The target was the carbamoyl phosphate synthase small chain.

Target sequence: MAKSYLVLEDGSVFEGEPFGYKASAVGEVVFSTGMAGYQESLTDPSFRGQILVMTYPLIGNYGINDDYYQSDCVHTRGLVVREYCKEPSPMYGGRTIDDFLKANKVPGICGIDTRALVIKIRTMGTLKGAITEDKDGIERLIKELKRMPAPSESNLVEEVSVKKIEKYNYGKELCVGLLDFGEKRGILRDLSHRFNVTVFPYDTPADVIMDNKVKGILLSNGPGDPSHPAILKTTARTVSDLSTQIPIFGICLGNQITGVALGGKTYKMKFGHRGSNQPVKYEGRVFITSQNHGFAIDESSLEGKDLIANQINVNDGTVEGMEHTKLPIFTSQYHPEASPGPWDTSFLFDNFAKAAREAHR

Starting minibinder sequence: GKYIIKLKLGNYKLTVTLNNLDDEEYLEFKSNVKEFMAVLAKLFKKLKSPEDRKQLVKDAKTDILQFYYFQYDDDDDDDDLQVEI

Co-folded model of the target and the binder:
């Protein structure tokens, strides 16, 4: 039986069996608590740079389906599971997660004690790690992992943002912008119901955006550190310049960049929120949200910035959304297009639509 | 306390009865199961035969049961969870 190893920068080694593509991988090891949506997670650009541990014990029961892509490719560096489904029912189309990883050139490791791994991550925070079949090289690899910069020290947004302005005509009256940090397909789809959409590369200057005559701008989800120097130098400046000119709606990374652009600060969370189980309090009500982030807004940094934290995580008090006291600017840390609860989070897109229409006058 | 979750997948109903979760655990369980059902709804729409659709609903029941026992580490007490189609 072939063996594979998940090696962490703290010296920990987890032994399992390889599946997916035969390769090594290096990345930040994170876990997701979601029960389902394995293909959506693998193709979510917000996971760029990461090795994903899926904590649900059996992954892949429902096969692979073209309708479940969140982007054109797999963005995770590797997949770690306890078990994967080798033979999903033929009624699900006959495609396996093993073949999916092979086709996308992404390694997997199974047979891992994912409960023990999650306990370590919750205790120590996320760690750099590697998937390797080379047992003899593990001691050298641990030393290399300790010295490596974290993936978030790279400009990961550049790797996933569109490279040119893209215009989508859906036969609507008004046009809004989408500033692309690695947007999930659901965001563009939800905008298309209401607007024509112009998609901008992450580093597009404000004057270029305004020359496209958009009536508001949505800041997408994406990977990496909202305070990365390349983001501060370009995207944050653009958002600050736009803040007095058009409505802004920031989602996930877009929420964090909005905060930074307007004078707030972020911090790296110990292990983040990754799953469909995050309770958010808003206007006296609690609803459950889907989230995928490792950074958060520092609420105290908003004092004196005309930003208020109007949505808060019930479990740990993290900021889950903000609004500006004077300008039509509001944010959501969670993904409103993915919320399954009794609350229809499309009200956030409706609020944006209202602000954009009022700006049209 | 005792909670009841009513789920739909196309024209099928699943009723989940929970007896041993606190409010926070209930909300967590409910959210995960509802998101799971939303994922399966796309697959349900693609399945053409009534037999395949019925089997998908049965597969969903099995996964809901397994999720509960994995997440809450039960001692195999059958009174803790019931799922009815």
């Amino acid at each position: 039986m072939a063996k594979s190893y998940l090696v962490l920068e703290d010296g920990s080694v987890f032994e399992g069996e390889p599946f997916g593509y035969k390769a090594s991988a290096v990345g930040e090891v994170v876990f997701s608590t979601g029960m389902a949506g394995y293909q959506e997670s693998l193709t979510d650009p917000s996971f760029r740079g990461q090795i994903l541990v899926m904590t649900y014990p059996l992954i892949g029961n429902y096969g692979i389906n073209d309708d479940y892509y969140q982007s054109d490719c797999v963005h995770t560096r590797g997949l770690v599971v306890r078990e994967y489904c080798k033979e999903p029912s033929p009624m699900y189309g006959g495609r396996t997660i093993d073949d999916f990883l092979k086709a996308n050139k992404v390694p997997g490791i199974c047979g891992i004690d994912t409960r023990a791994l999650v306990i370590k991550i919750r205790t120590m925070g996320t760690l750099k790690g590697a998937i390797t079949e080379d047992k003899d090289g593990i001691e050298r690899l641990i030393k290399e992992l300790k010295r490596m910069p974290a993936p978030s020290e790279s400009n990961l947004v550049e790797e996933v943002s569109v490279k040119k302005i893209e215009k989508y005509n859906y036969g609507k009256e008004l046009c809004v912008g989408l500033l692309d940090f690695g947007e999930k397909r659901g965001i563009l789809r939800d905008l298309s119901h209401r607007f024509n959409v112009t998609v901008f590369p992450y580093d597009t200057p404000a004057d270029v955006i305004m020359d496209n005559k958009v009536k508001g701008i949505l800041l997408s989800n994406g990977p990496g550190d909202p305070s990365h120097p390349a983001i501060l130098k370009t995207t944050a400046r653009t958002v600050s310049d736009l803040s007095t000119q058009i409505p802004i709606f920031g989602i996930c990374l877009g929420n964090q960049i909005t905060g930074v652009a307007l004078g707030g600060k972020t911090y790296k969370m110990k292990f983040g929120h990754r799953g469909s189980n995050q309770p958010v309090k808003y206007e006296g009500r609690v609803f459950i949200t889907s989230q995928n982030h490792g950074f958060a807004i520092d609420e105290s940094s908003l004092e004196g910035k005309d930003l208020i934290a109007n949505q808060i995580n019930v479990n740990d008090g993290t900021v889950e959304g903000m609004e500006h006291t004077k300008l039509p600017i509001f944010t959501s840390q969670y993904h409103p297009e993915a919320s399954p609860g009794p609350w229809d989070t499309s009200f956030l897109f409706d609020n944006f639509a209202k602000a954009a229409r009022e700006a049209h006058r | 306390g005792k909670y009841i979750i009513k789920l739909k997948l196309g024209n099928y109903k699943l009723t989940v009865t929970l007896n041993n979760l606190d409010d926070e655990e209930y909300l967590e369980f409910k959210s995960n199961v509802k998101e799971f059902m939303a994922v399966l709804a796309k697959l349900f729409k693609k399945l053409k035969s009534p037999e395949d659709r019925k089997q998908l609903v049965k597969d969903a029941k099995t996964d809901i049961l397994q999720f509960y026992y994995f997440q809450y580490d039960d001692d195999d007490d059958d009174d803790d969870l019931q799922v009815e189609i």

All structures and binding effects described here were computed from modelled complexes, not measured.

## Step 1

Following E35K+F70Y, the complex was predicted to be more stable, and this variant became the parent sequence. On helix 2, Tyr70 kept the phenylalanine's packing against target Thr55 and Pro57, added a hydrogen bond to the Thr55 backbone and reached target Tyr56 and Arg115. On helix 1, Lys35 hydrogen-bonded to target Ser290, whereas glutamate had bonded to Ser276. Either change could account for the gain.

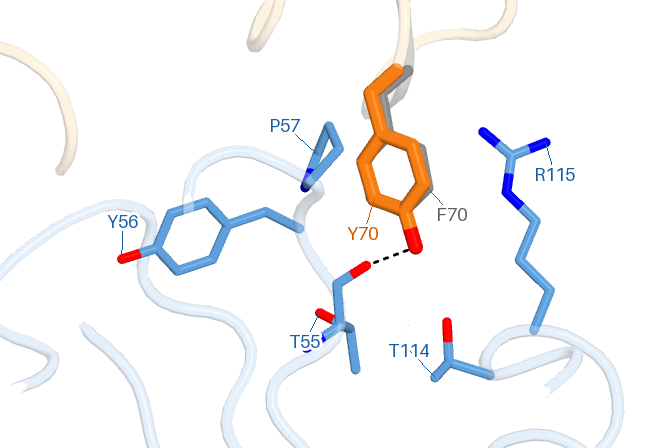
F70Y beside target Thr55, Pro57 and Arg115, with the old side chain in gray, the new one in orange and target residues in blue. Throughout, dashed lines are the polar contacts of just the one model drawn; the text counts only contacts that most of the models share.

## Step 2

F36W+D73K was expected to weaken binding and was not kept. On helix 1, Phe36 had rested against target Met35, Ala36 and Tyr62; tryptophan lost Ala36, perhaps because its larger ring fitted less closely. In a binder loop, Lys73 gave up the aspartate's faint contact with target Arg115.

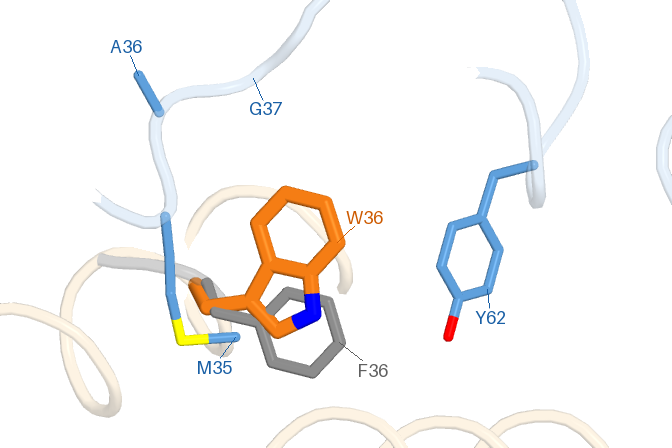
F36W with target Met35, Ala36 and Tyr62.

## Step 3

The Q55L+Y70H variant showed much poorer predicted binding and was discarded. His70 retained target Thr55 and Pro57 but lost Tyr56 and Arg115, suggesting that the smaller ring covered this patch less well. Leu55, also on helix 2, lay against target Met91 as glutamine had.

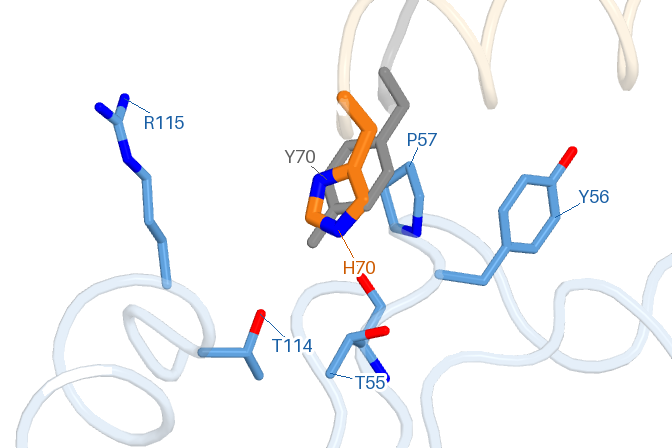
Y70H near target Thr55, Tyr56, Pro57 and Arg115.

## Step 4

Following S31N+K35G+K42R+Q66R, the modelled complex was more stable, and all four changes were carried forward. On helix 2, Arg66 extended the glutamine's contact with target Leu58 to Pro57 and Tyr56, hydrogen-bonding to the latter. On helix 1, Arg42 exchanged the lysine's contact with target Tyr68 for Trp343 and a hydrogen bond to Ser339. Asn31 lost the serine's bond to the target Ser276 backbone but met Asn277. Gly35 gave up the bond to target Ser290, while nearby binder Ala38 gained contact with target Pro342. The individual contributions were not separable.

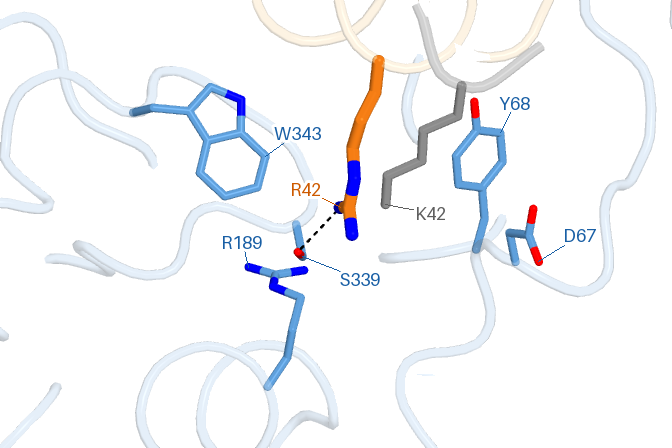
K42R among target Tyr68, Arg189, Ser339 and Trp343.

## Step 5

N31A+A60H+F67Y was expected to weaken binding greatly, so the parent sequence stood. The contacts did not explain the loss. Ala31 still met target Asn277 and Ile288; on helix 2, His60 grazed target Tyr62 as alanine had, and Tyr67 remained against target Met35 and Tyr56.

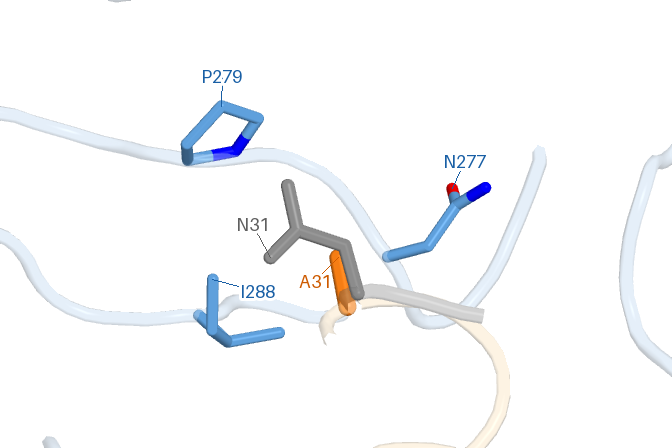
N31A beside target Asn277, Pro279 and Ile288.

## Step 6

The F36R+K46E+D59N+A60P variant showed far poorer predicted binding and was dropped. It could not be placed reliably on the target, so its contacts were unknown. In the parent sequence, Phe36 occupied a largely nonpolar patch, Lys46 formed a salt bridge with target Asp67, and Asp59 hydrogen-bonded to target Tyr92. A charge in that patch, a reversed charge facing Asp67 and a proline within helix 2 were all plausible liabilities.

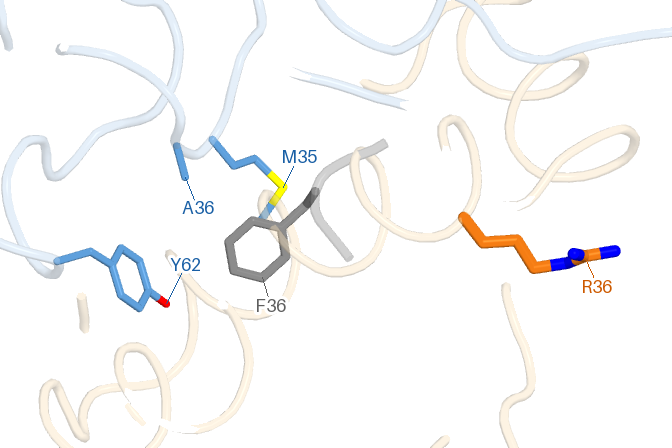
F36R, laid onto the pose of the parent sequence, with target Met35, Ala36 and Tyr62.

## Step 7

Following G35A+A60L+F67Y, the complex was predicted to be much less stable, and the changes were not retained. Ala35 made firmer contact with target Ser276 than glycine had, Leu60 and Tyr67 kept their predecessors' contacts, and binder Arg66 lost its hold on target Tyr56. As in step 5, a larger residue at binder position 60 accompanied F67Y, so neither could be singled out.

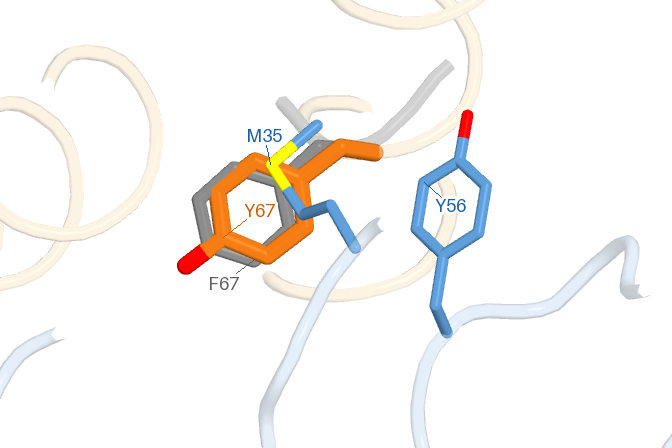
F67Y against target Met35 and Tyr56.

## Step 8

N32S+Q55R+Y70F+Q71N was expected to leave binding about as it was, and the parent sequence was retained. Phe70 lost the hydrogen bond that tyrosine by now made to target Thr114 but stayed against Pro57 and Arg82, suggesting that the ring mattered more than its hydroxyl. Asn71 lost a backbone hydrogen bond to target Arg115. Ser32 still bonded to target Asn277, and Arg55 still met target Met91.

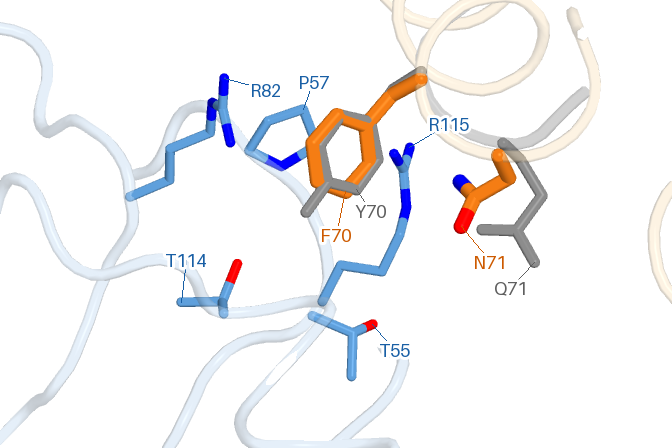
Y70F+Q71N with target Pro57, Arg82, Thr114 and Arg115.

## Step 9

The L40F+K46H variant showed much poorer computed binding and was set aside. On helix 1, Phe40 added target Met35 to the leucine's contact with Tyr62, but binder Phe36 lost target Ala36 and Tyr62, as though the neighbouring rings competed for space. His46 kept the hydrogen bond to target Asn65 but lost the salt bridge with Asp67.

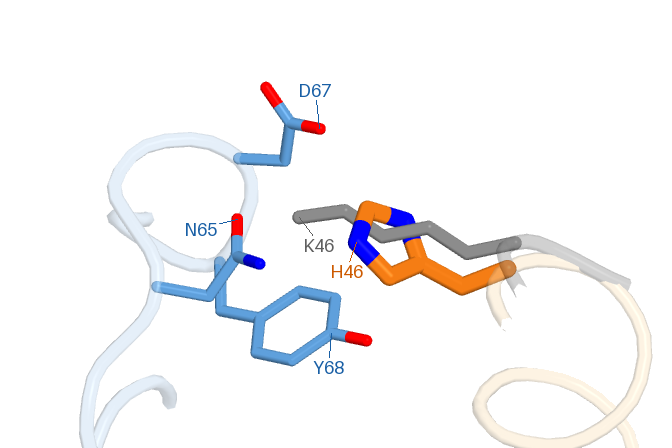
K46H near target Asn65, Asp67 and Tyr68.

## Step 10

Following F36M+L43P, the modelled complex was about equally stable, and neither change was adopted. Met36 retained only target Met35 among the phenylalanine's partners, and Pro43 met target Tyr68 in place of Tyr62 and Tyr92. Binder Arg42 gained a hydrogen bond to the target Asp67 backbone, and binder Lys46 reached target Tyr68. These gains may have offset the lost packing and the usual cost of proline in a helix.

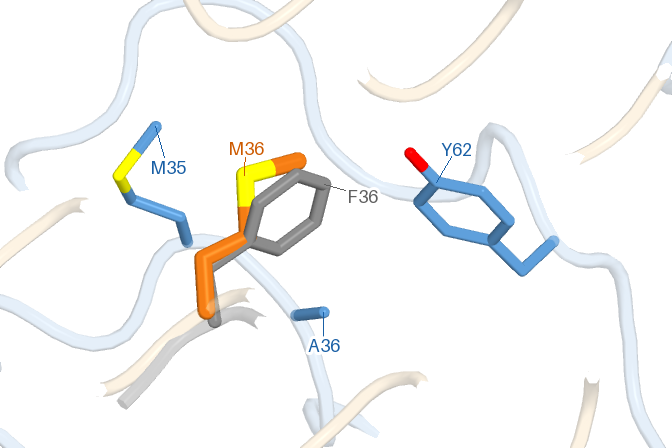
F36M beside target Met35, Ala36 and Tyr62.

## Step 11

R42W+K46H+D63S was expected to leave binding essentially unchanged and was not carried forward. Trp42 lay against target Asp67, Tyr68 and Trp343, losing the arginine's bond to Ser339 but also its like-charge proximity to Arg189. On helix 2, Ser63 kept hydrogen bonds to target Tyr62 and, through its backbone, Tyr56, but lost Asn61. His46 made no lasting contact. Its tolerance here pointed to L40F as the likelier problem in step 9, although Trp42 may have compensated.

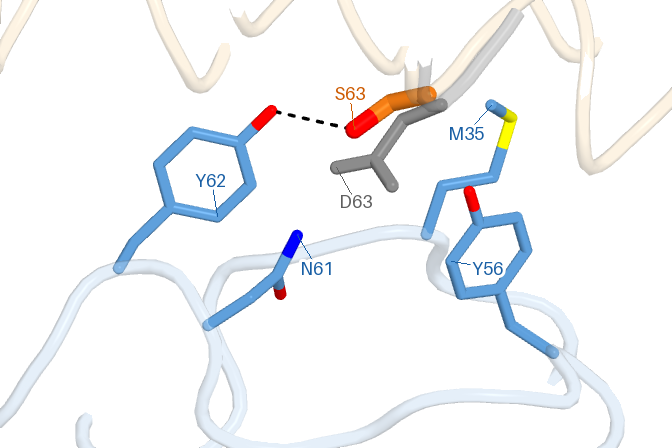
D63S with target Tyr56, Asn61 and Tyr62.

## Step 12

The F36E+L40V+L43I+L56P variant showed far poorer predicted binding and was discarded. Val40 and Pro56 scarcely reached target Tyr62, against which both leucines had packed, and Ile43 lost target Tyr92. Glu36 hydrogen-bonded to target Tyr62 but lost Ala36. Thinner nonpolar packing probably contributed, and proline may also have disturbed helix 2.

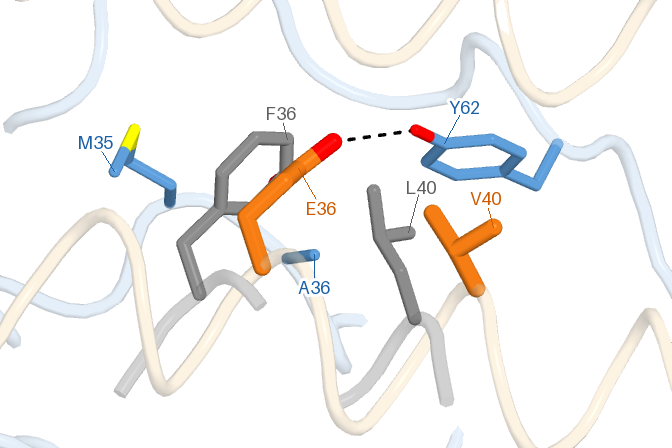
F36E+L40V near target Met35, Ala36 and Tyr62.

## Step 13

Following L40H+Q55V, the complex was computed to be much less stable, and the parent sequence stood. His40 added a hydrogen bond to target Tyr62, yet binder Phe36 lost target Ala36 and Tyr62, and binder Val39 lost target Pro340. The same losses had occurred in step 9, suggesting that a ring at position 40 displaced its neighbours. Val55 preserved the contact with target Met91.

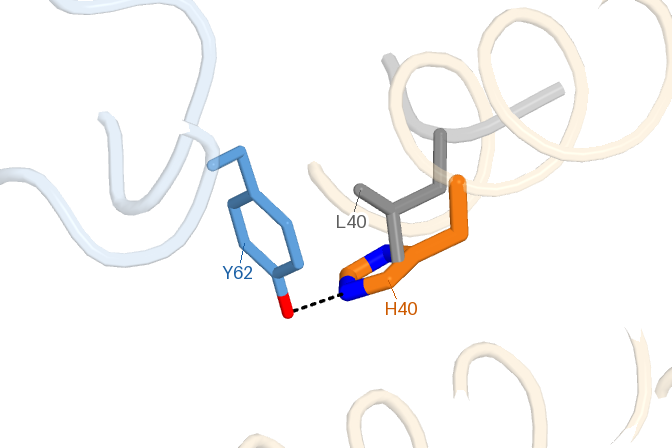
L40H against target Tyr62.

## Step 14

G35F+F36Y was expected to weaken binding substantially and was not kept. Phe35 packed against target Ser276, Ser290 and Pro340, where glycine had made little contact, and Tyr36 added a hydrogen bond to target Tyr62. Elsewhere, binder Asn32 and Arg66 lost their hydrogen bonds to target Asn277 and Tyr56, respectively. The added bulk may have shifted the binder's seating.

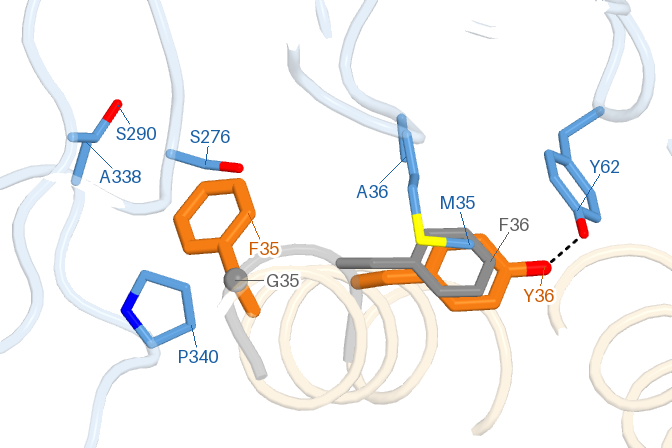
G35F+F36Y among target Met35, Tyr62, Ser276, Ser290 and Pro340.

## Step 15

The N32R+K34I+F67E variant showed better predicted binding and became the parent sequence. On helix 1, Ile34 made a nonpolar contact with target Ile288, whereas lysine had lacked a steady partner. Arg32 lost the hydrogen bond to target Asn277 but added packing against Thr33, despite lying near the positive Arg122. Glu67 stayed against target Met35 and Tyr56, so an aromatic ring appeared dispensable there. Binder Gln71 also switched its hydrogen bonding from target Arg115 to the Thr55 backbone. Ile34 was a plausible contributor but was not tested alone.

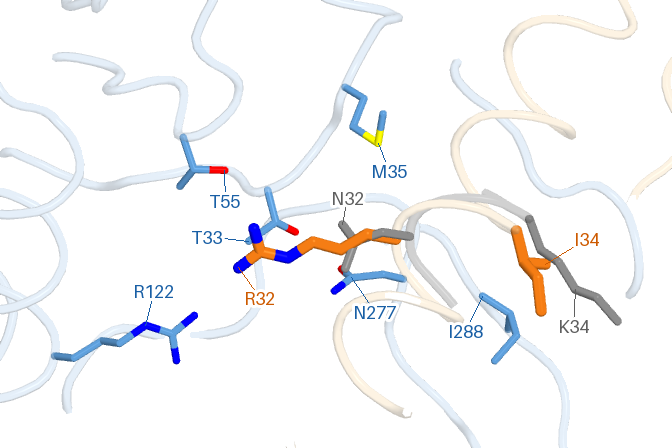
N32R+K34I with target Thr33, Arg122, Asn277 and Ile288.

## Step 16

Following L18I+V39F+L47I, the predicted stability of the complex was about the same, and the changes were not adopted. On helix 1, Phe39 kept target Ala36 but traded Pro340 and Gly341 for Gly37 and Tyr62. Loop residue Ile47 only brushed target Met91, against which leucine had packed. Binder position 18, in a strand, had no steady target contact before or after.

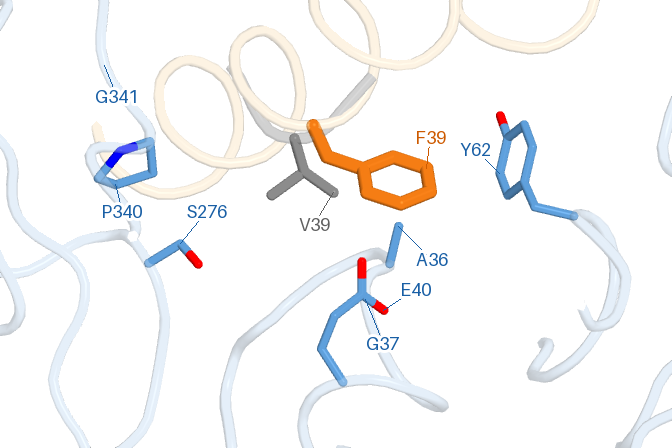
V39F among target Ala36, Gly37, Tyr62, Pro340 and Gly341.

## Final design and predicted preferences

The best design arose in step 15 and was predicted to bind far better than the starting sequence. It carried S31N+N32R+K34I+E35G+K42R+Q66R+F67E+F70Y.

Final sequence: GKYIIKLKLGNYKLTVTLNNLDDEEYLEFKNRVIGFMAVLARLFKKLKSPEDRKQLVKDAKTDILREYYYQYDDDDDDDDLQVEI

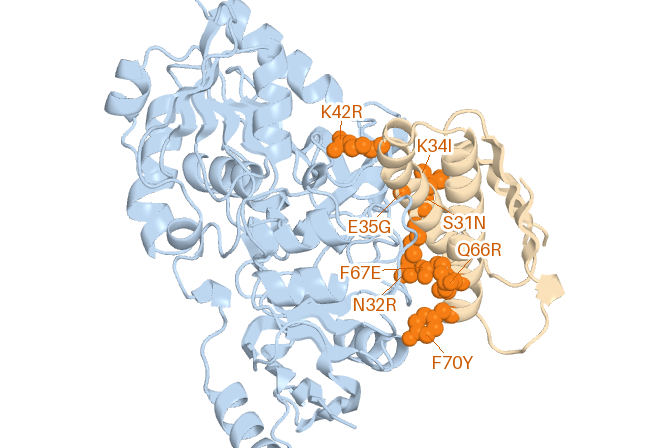
The final complex, with the target in pale blue, the binder in pale orange and side chains that differ from the start as orange spheres.

Because changes were always made in groups, preferences at single positions remained inferences. The predictions favored a nonpolar core of binder Phe36, Leu40, Leu43 and Leu56 around target Tyr62, extending to Met35, Ala36 and Tyr92. On helix 2, they favored a hydrogen-bonding residue at 63, arginine at 66 against target Tyr56, and tyrosine or phenylalanine at 70 against target Pro57. On helix 1, they favored isoleucine at 34 against target Ile288, glycine at 35, and arginine or tryptophan at 42 against target Trp343. Binder positions 32, 39 and 43 tolerated some variation, and the Lys46 salt bridge appeared replaceable.

The predictions disfavored variants with a ring or a shorter side chain at binder position 40; a charged residue, tyrosine or tryptophan at 36; alanine or phenylalanine at 35; a replacement for Ala60; tyrosine at 67; or histidine at 70. New hydrogen bonds to target Tyr62 from positions 36 or 40 appeared only in much poorer variants, so the predictions favored keeping those side chains nonpolar.